The starting design is a nanobody (VHH) directed at an N-acetylmuramoyl-L-alanine amidase from Bacteroidales, and it sits against a mostly helical face of the enzyme. All structures and binding effects described here are computed, and none has been measured.

Target sequence: MKVLIDNGHGSNTPGKRSPDGQLREYAYTREIAERLVMELRKNGIDAERIVKEEIDVPLAERCRRANEYKASEAVLVSIHCNAAGNGSDWMSARGWEAWTSVGKTKADKLATCLYENAEHCLPGMKIRKDMTDGDQDKENGFYILKHTKCPAVLTENLFQDNKEDVEFLLSEEGKLAIVNLHVWGIMKYLGL

Starting design: QVQLVESGGGSVQAGGSLRLSCAASGNTSRVYTMGWFRQAPGKEREGVAALQTLFGNTYYADSVKGRFTVSLDNAKNTVYLQMNSLKPEDTALYYCAASSLYSLKRFLGGEGIDYWGQGTQVTVSA

Modelled complex:
């Protein structure tokens, strides 16, 4: 099973940063993705980043790269940070969440594994769940999730415009927690 | 840094039982897998049993399945090895080990072990 890590955005993406500029989503997601791939490989899992470029790669090209693998032989996790506003001001929204495409049973299972590990790895942090049913992920029409043939989940790793979330994300403890929840969740999904 | 201290080793006749303990101290926040290795005279060290500290999954060497049980007391940060139906072939120096690895199989293969205990002797007489 191939594990594909999609680190969001690029150095040329406008905004996508904390109000004080200390967290830039493209740089944070690349750091997390590098650590995540390294830990997965250390544990014998065939993993890679699909975007190694510093600049942004269009969503269609990200999907094309992911779709070079047979859908039955790969999974994708897209790494992002959430935002409540436009990046100008600190906002009050906080927490962790994940998204899948509607009707993707294997993607829902992967998201469930990630949610379970997020609760353990992020103690005291808000885990944002769909309140209208028993499904812990949030299904929507994100391009990468819709157009990737393999099971795909997008994780929103806390809010880049919440002060407490950003302080945690930039800390070594926070980076390890985000990496750990992904490693444990992916390994659980794979039955390892 | 983590320190591992084994206890519970000793001599027993074949068919008997022993329980080994391994107390972990220090910063265990990155200890995701713990378990037991053994080394008999003239042999290479081999993995015996391991568990994941977060989820409690276990993995055993074929030679000890059904006879040995590994367990964790989270409150005491202590891993146990219950050894039943002991055989002379189980005679060895038993080591506790801990790792930031997630994979039980790789752990028991001796890969990526971050911390070792001093070892405790188990002797099983015929």
């Amino acid at each position: 099973m191939k594990v594909l890590i999609d680190n969001g955005h690029g150095s040329n993406t406008p905004g996508k940063r904390s109000p004080d500029g200390q967290l830039r989503e493209y740089a944070y997601t690349r750091e997390i993705a590098e650590r995540l791939v390294m830990e997965l490989r250390k544990n014998g899992i065939d993993a890679e980043r699909i975007v190694k470029e510093e600049i942004d790669v269009p969503l269609a090209e990200r999907c094309r790269r992911a779709n070079e693998y047979k859908a039955s032989e790969a999974v994708l996790v897209s790494i992002h940070c959430n935002a409540a506003g436009n990046g100008s001001d600190w906002m009050s929204a906080r927490g962790w969440e994940a998204w899948t495409s509607v009707g993707k049973t294997k993607a829902d299972k992967l998201a469930t594994c990630l949610y379970e590990n997020a609760e353990h790895c992020l103690p005291g942090m808000k885990i944002r769940k769909d309140m209208t049913d028993g499904d812990q992920d949030k299904e929507n029409g994100f391009y990468i999730l819709k157009h990737t043939k393999c099971p795909a989940v997008l994780t929103e790793n806390l809010f880049q415009d919440n002060k407490e979330d950003v302080e945690f994300l930039l800390s070594e403890e926070g980076k390890l927690a985000i990496v750990n929840l992904h490693v444990w969740g992916i390994m659980k999904y794979l039955g390892l | 840094q983590v320190q591992l201290v084994e206890s519970g080793g000793g001599s027993v006749q074949a068919g008997g039982s022993l329980r080994l303990s391994c107390a972990a101290s220090g910063n265990t926040s990155r200890v995701y897998t713990m378990g037991w290795f053994r080394q008999a005279p003239g042999k290479e060290r081999e993995g015996v049993a391991a568990l994941q500290t977060l989820f409690g999954n276990t993995y055993y060497a074929d030679s000890v399945k059904g006879r040995f049980t590994v367990s964790l007391d989270n409150a005491k940060n202590t891993v146990y090895l219950q050894m039943n139906s002991l055989k002379p072939e189980d005679t060895a120096l038993y080591y506790c080990a801990a790792s930031s690895l997630y994979s039980l199989k790789r752990f028991l293969g001796g890969e990526g072990i971050d911390y070792w205990g001093q070892g405790t002797q188990v002797t099983v007489s015929a």

Numbering runs sequentially along each chain, not by an antibody scheme. The binder's CDR3 lies along a helix end, where S100 and L101 meet target K42, and S103 and R106 meet target N43. Between them, Y102 reaches across to target N180, V183, W184 and M187. In CDR2, Q52 and F55 lean on target W184, with F55 extending to N117 and H120. In CDR1, R30 and Y32 touch target L176 and N180. This design is the first baseline, and every edit is to the binder.

The predicted binding outlook for Y102→F is neutral, so the baseline stays. Phenylalanine keeps the backbone hydrogen bond to target N43 and the packing against V183, W184 and M187. Without the hydroxyl, the hydrogen bond to target N180 goes, as does binder Y32's contact there. That bond appears dispensable while the ring remains.

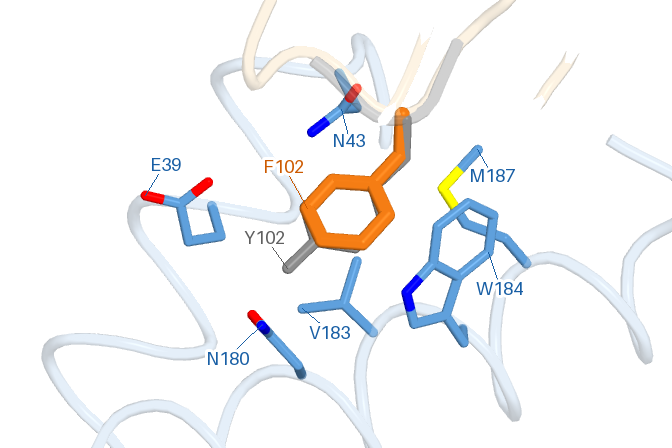
Y102→F beside target N43, N180 and W184, with the old side chain gray, the new one orange and target residues blue. Here and below, any dashes link polar atoms that lie close in one sampled model; the description keeps to bonds found in a majority of the models.

Q52→R/S103→G in the binder is predicted to weaken binding. Q52 rests on target W184 and S103 on N43, but the edited design finds no dependable placement. Arginine adds length and charge in CDR2, while glycine may loosen CDR3. Either could be responsible.

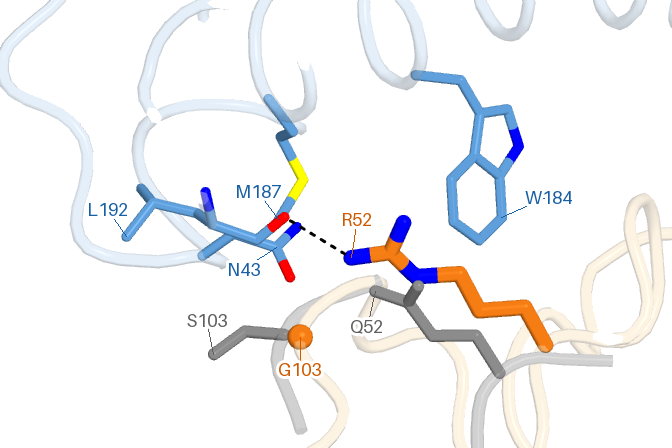
Q52→R/S103→G with target N43, W184 and M187.

With R30→I/Y32→S/F55→L/Y102→W, the binder is expected to bind more weakly than the baseline. Its position on the target becomes uncertain. The edits remove the rings that meet target N180 and H120, shorten the residue at L176 and put a larger ring against V183 and M187. Too much changes to single out a cause.

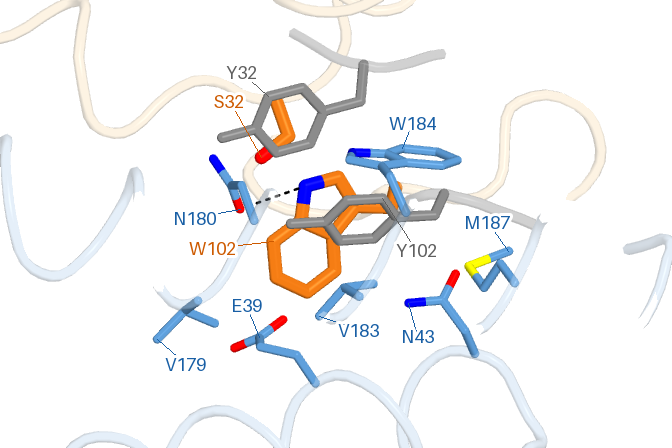
Y102→W and Y32→S near target N180, V183 and W184.

The model suggests that Y102→L leaves affinity lower than before. No reliable binding arrangement emerges. Since phenylalanine is tolerated, being hydrophobic is evidently not enough here. A short, branched side chain may fail to span target V183, W184 and M187 as the ring does.

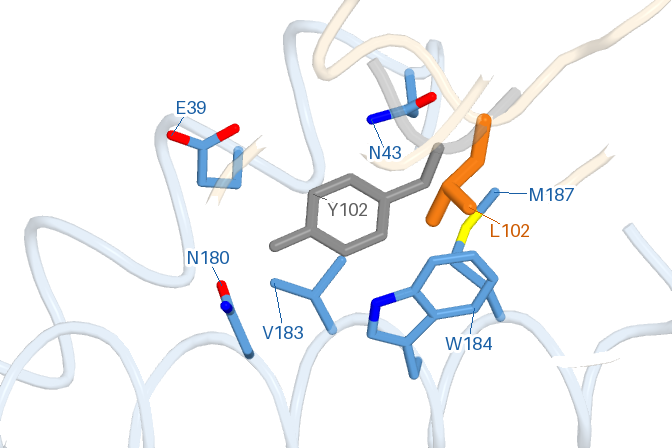
Y102→L facing target V183, W184 and M187.

For Y32→H/S100→T/Y102→N/S103→P, the computed outlook is negative. The design no longer settles convincingly on the target. Asparagine offers little to the nonpolar patch around target V183, and proline constrains the backbone where it bonds to N43. The edits facing target N180 and K42 may also contribute.

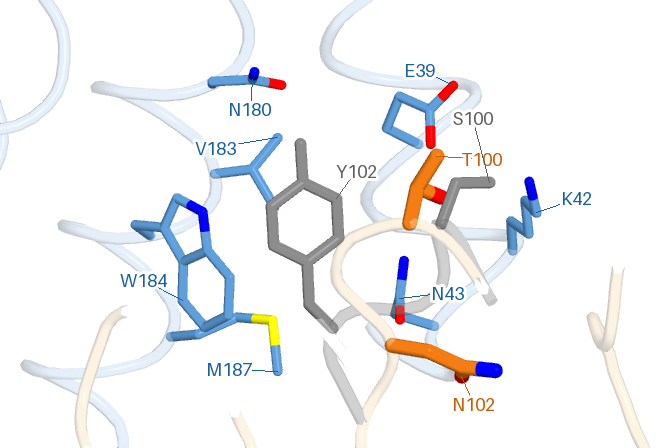
Y102→N and S100→T near target K42, N43 and V183, laid onto the earlier design's pose.

Q52→N/Y102→L/S103→P/R106→I is predicted to weaken the binder's hold. Its placement is again unresolved. Y102→L is unfavorable alone and could account for this, so little is learned about shortening the residue at target W184 or replacing the two that meet N43.

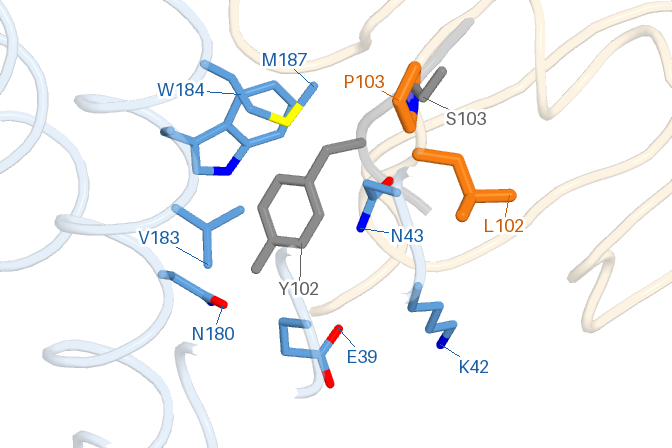
Y102→L and S103→P near target N43, V183 and W184, laid onto the earlier design's pose.

The design carrying Y32→R/S103→N is expected to bind less strongly than the baseline. A flexible charge replaces the ring at target N180, and a larger polar group faces N43. With no trustworthy structure, the contacts cannot show which edit does the harm.

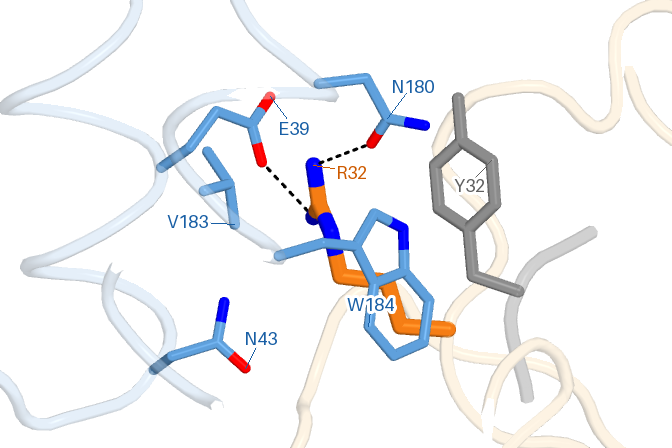
Y32→R near target E39, N180 and W184.

According to the model, Y102→K/E111→R raises affinity, and this design becomes the baseline. Lysine keeps the hydrogen bonds to target N43 and N180 and lies across V183, W184 and M187. Its long carbon chain plausibly stands in for the ring, with the amine replacing the hydroxyl. The gain comes although binder Y32 leaves target N180 and binder R106 loses its hydrogen bond to N43. Position 111 has no lasting target contact before or after, but an indirect or charge effect cannot be excluded.

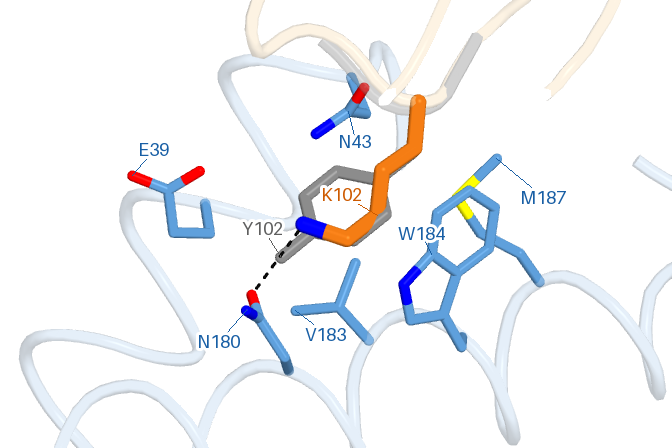
Y102→K among target E39, N43, N180 and W184.

L104→A/R106→L has a positive predicted outlook, and both edits are carried forward. Neither residue at 104 engages the target consistently. L106 rests on target N43 alone, where arginine also reached G44, and binder F55 slips off target W184. The contacts do not explain the gain. Removing a positive charge near target R41 and K42 may help, or alanine may suit the loop's shape.

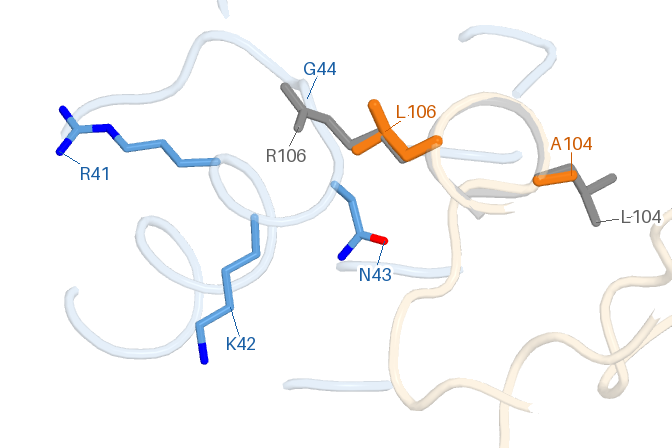
L104→A/R106→L beside target R41, K42, N43 and G44.

L54→S/F55→E/L101→S/L106→F in the binder is predicted to weaken binding greatly. No clear docking position survives. In the baseline, L54 covers target W184, F55 meets N117 and H120, and L101 lies against K42. All three become polar or charged, which probably strips away useful packing, while the residue at target N43 grows bulkier.

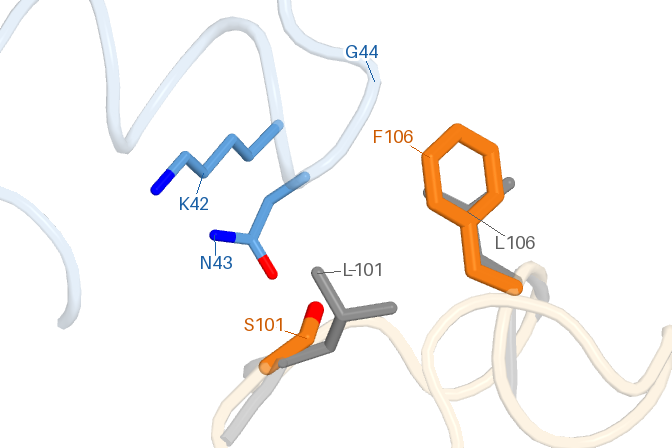
L106→F and L101→S near target K42, N43 and G44, laid onto the earlier design's pose.

With L106→F alone, the binder is expected to bind far more weakly than the baseline. Yet the ring touches both target N43 and G44, binder F55 regains W184, and binder K102 forms a salt bridge with E39. Only binder R30's contact with target L176 is lost, so the contacts do not account for the drop. This edit could by itself explain the preceding result.

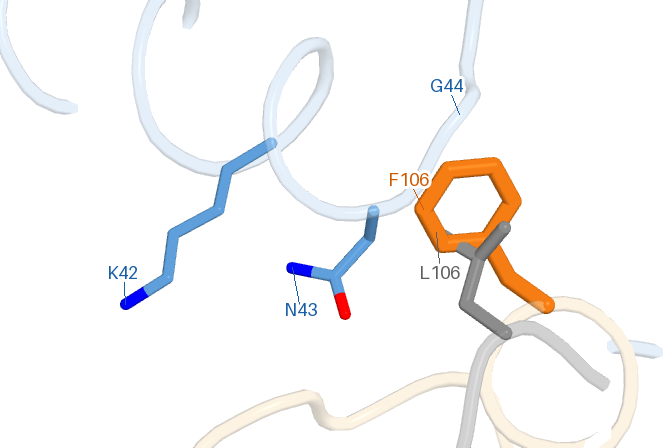
L106→F beside target K42, N43 and G44.

The model puts affinity higher after S103→N, which joins the baseline. Asparagine retains serine's backbone hydrogen bond and packing at target N43 and adds a bond to that residue's backbone. Binder F55 also trades target H120 for W184. The amide's longer reach plausibly secures the helix end. The earlier loss with Y32→R/S103→N now points toward the arginine, though the surrounding sequence has changed.

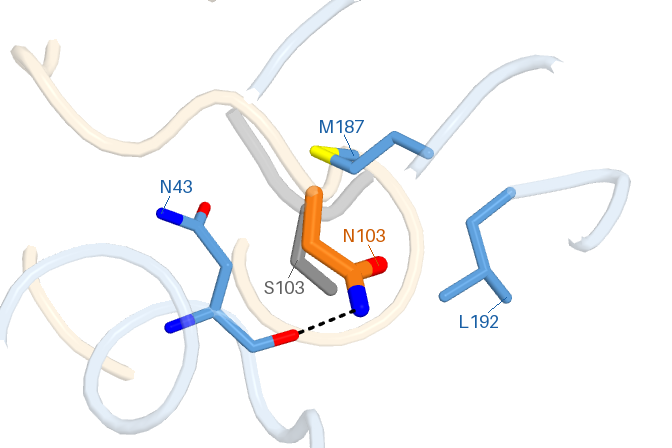
S103→N with target N43, M187 and L192.

The computed outlook for K102→R/N103→S is strongly negative. Arginine keeps all of lysine's contacts and adds a salt bridge to target E39. Serine gives up the bond to the backbone of target N43, and binder F55 leaves W184. Undoing the previous gain probably explains part of the drop, and the bulkier arginine may add to it. The salt bridge is not enough to compensate.

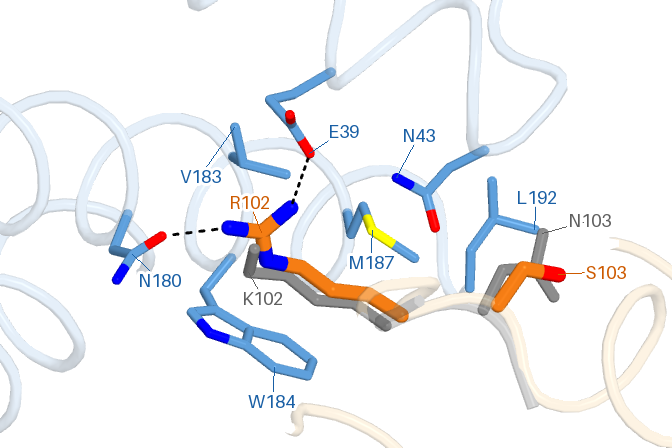
K102→R/N103→S among target E39, N43, N180 and W184.

R30→H/Y32→F/L54→M/F55→W is predicted to strengthen binding and gives a new baseline. W55 leaves target W184 but spreads over E116, N117, H120 and K188, hydrogen bonding to N117. M54 covers target H120 as well as W184, and binder K102 gains the salt bridge to E39. In CDR1, H30 lets go of target L176, while F32 stays on W184 without the hydrogen bond that Y32 has by now formed with N180. The broader CDR2 surface is the likeliest benefit, although no edit is isolated.

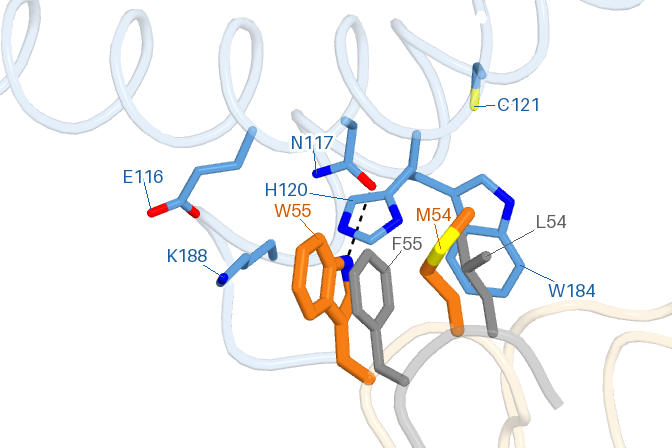
F55→W and L54→M against target E116, N117, H120, W184 and K188.

The Y59→R/N103→T design is expected to bind more weakly than the baseline. Y59 only grazes target G191 and L192, and arginine makes no persistent contact. Threonine keeps asparagine's hydrogen bonds to target N43 and adds another, but no longer lies snugly against it. Fit may matter more than an extra bond, or the loss may come from position 59.

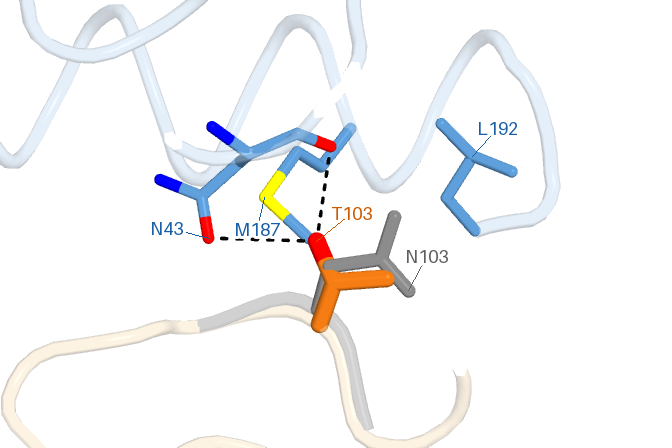
N103→T with target N43, M187 and L192.

The model suggests that S100→P/L106→I lowers affinity. Proline cannot make serine's hydrogen bond to target K42, and neighboring binder L101 loses both K42 and N43. Isoleucine sits on target G44 instead of N43. Together the edits seem to pull CDR3 off the helix end.

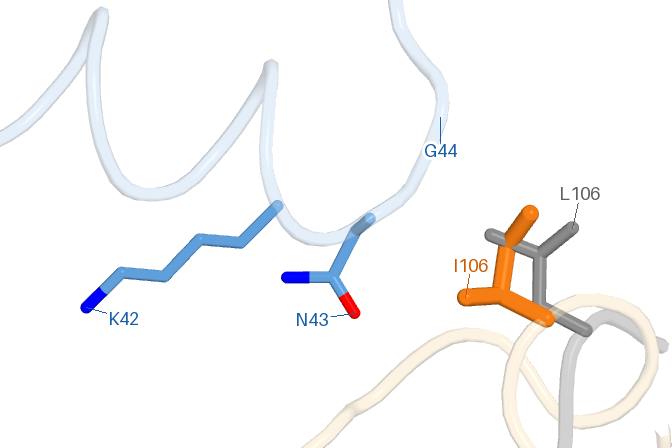
L106→I beside target K42, N43 and G44.

For L106→K, the predicted outlook is negative. Lysine keeps the contact with target N43 and also touches K42, bringing like charges together. Repulsion is a reasonable inference, and it fits the earlier gain when arginine left this position. It would not explain the phenylalanine result, so shape probably matters too.

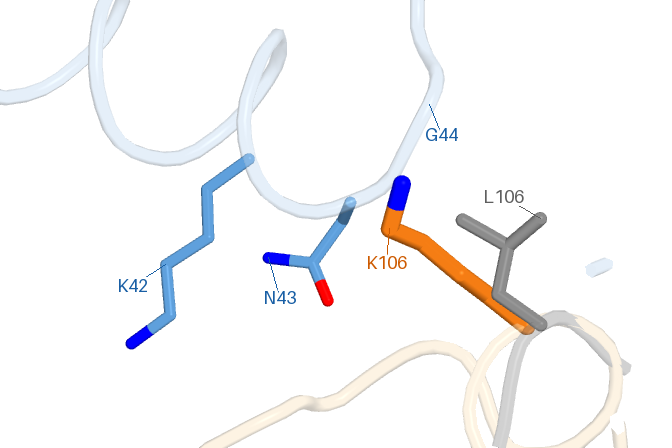
L106→K beside target K42, N43 and G44.

M54→G/L101→S in the binder is predicted to weaken binding sharply. Glycine only brushes target H120 and W184, which methionine covers. Serine exchanges leucine's packing on target K42 and N43 for a hydrogen bond to N43. Binder S100 also loses its bond to target K42, and binder K102 its salt bridge to E39. Lost nonpolar surface at both sites is the probable cause, though their shares are unknown.

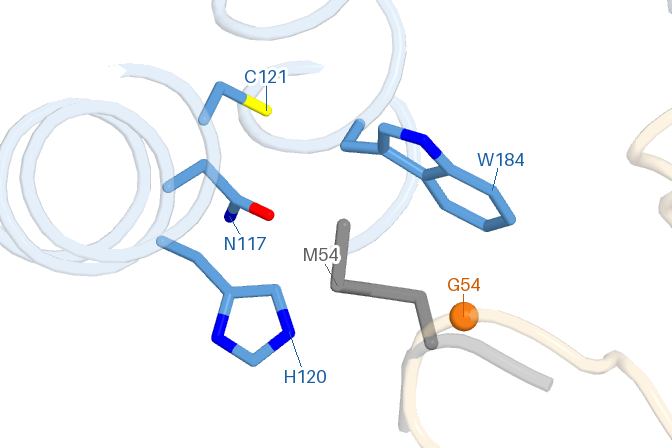
M54→G near target N117, H120 and W184.

The best design overall combines R30→H/Y32→F/L54→M/F55→W with Y102→K/S103→N/L104→A/R106→L/E111→R. It is predicted to bind far better than the starting design, and its interface is modelled with confidence.

Final design: QVQLVESGGGSVQAGGSLRLSCAASGNTSHVFTMGWFRQAPGKEREGVAALQTMWGNTYYADSVKGRFTVSLDNAKNTVYLQMNSLKPEDTALYYCAASSLKNAKLFLGGRGIDYWGQGTQVTVSA

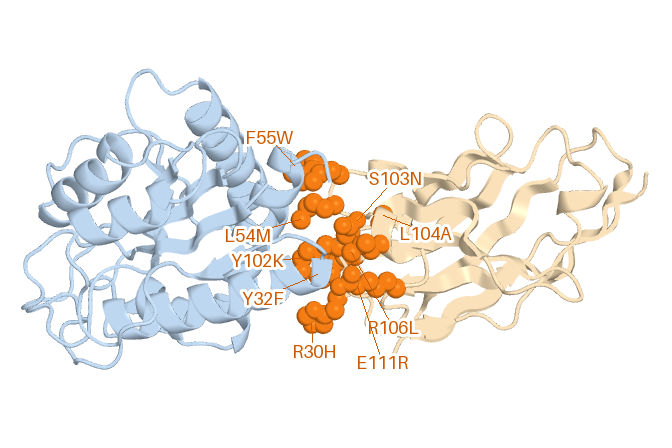
The whole final complex, with the target pale blue, the binder pale orange and side chains that differ from the start as orange spheres.

On this target, the predictions favor a CDR3 fastened to the helix end at K42 and N43. Binder S100 hydrogen bonds to K42, L101 supplies nonpolar contact, and N103 bonds to the backbone of N43. Binder position 102 needs enough reach to cover target V183, W184 and M187. Tyrosine and phenylalanine both serve, and the best design uses lysine, which also meets target N180 and E39. Position 106 does best with leucine, a neutral side chain of moderate size.

The predictions also favor broad coverage of the target surface from E116 and H120 to W184 and K188. Binder M54 and W55 provide it, with F32 and Q52 resting on W184 and N57 bonding to the backbone of target L192. Contact with target L176 appears optional.

The clearest things to avoid are leucine at binder position 102 and phenylalanine or lysine at 106. Proline at 100 or 103, small residues at 54 and 101, and arginine at 102 are also suspect, though they appear only alongside other edits. An added salt bridge or hydrogen bond is not sufficient reason to keep an edit, since several designs gain one and are still predicted to bind more weakly.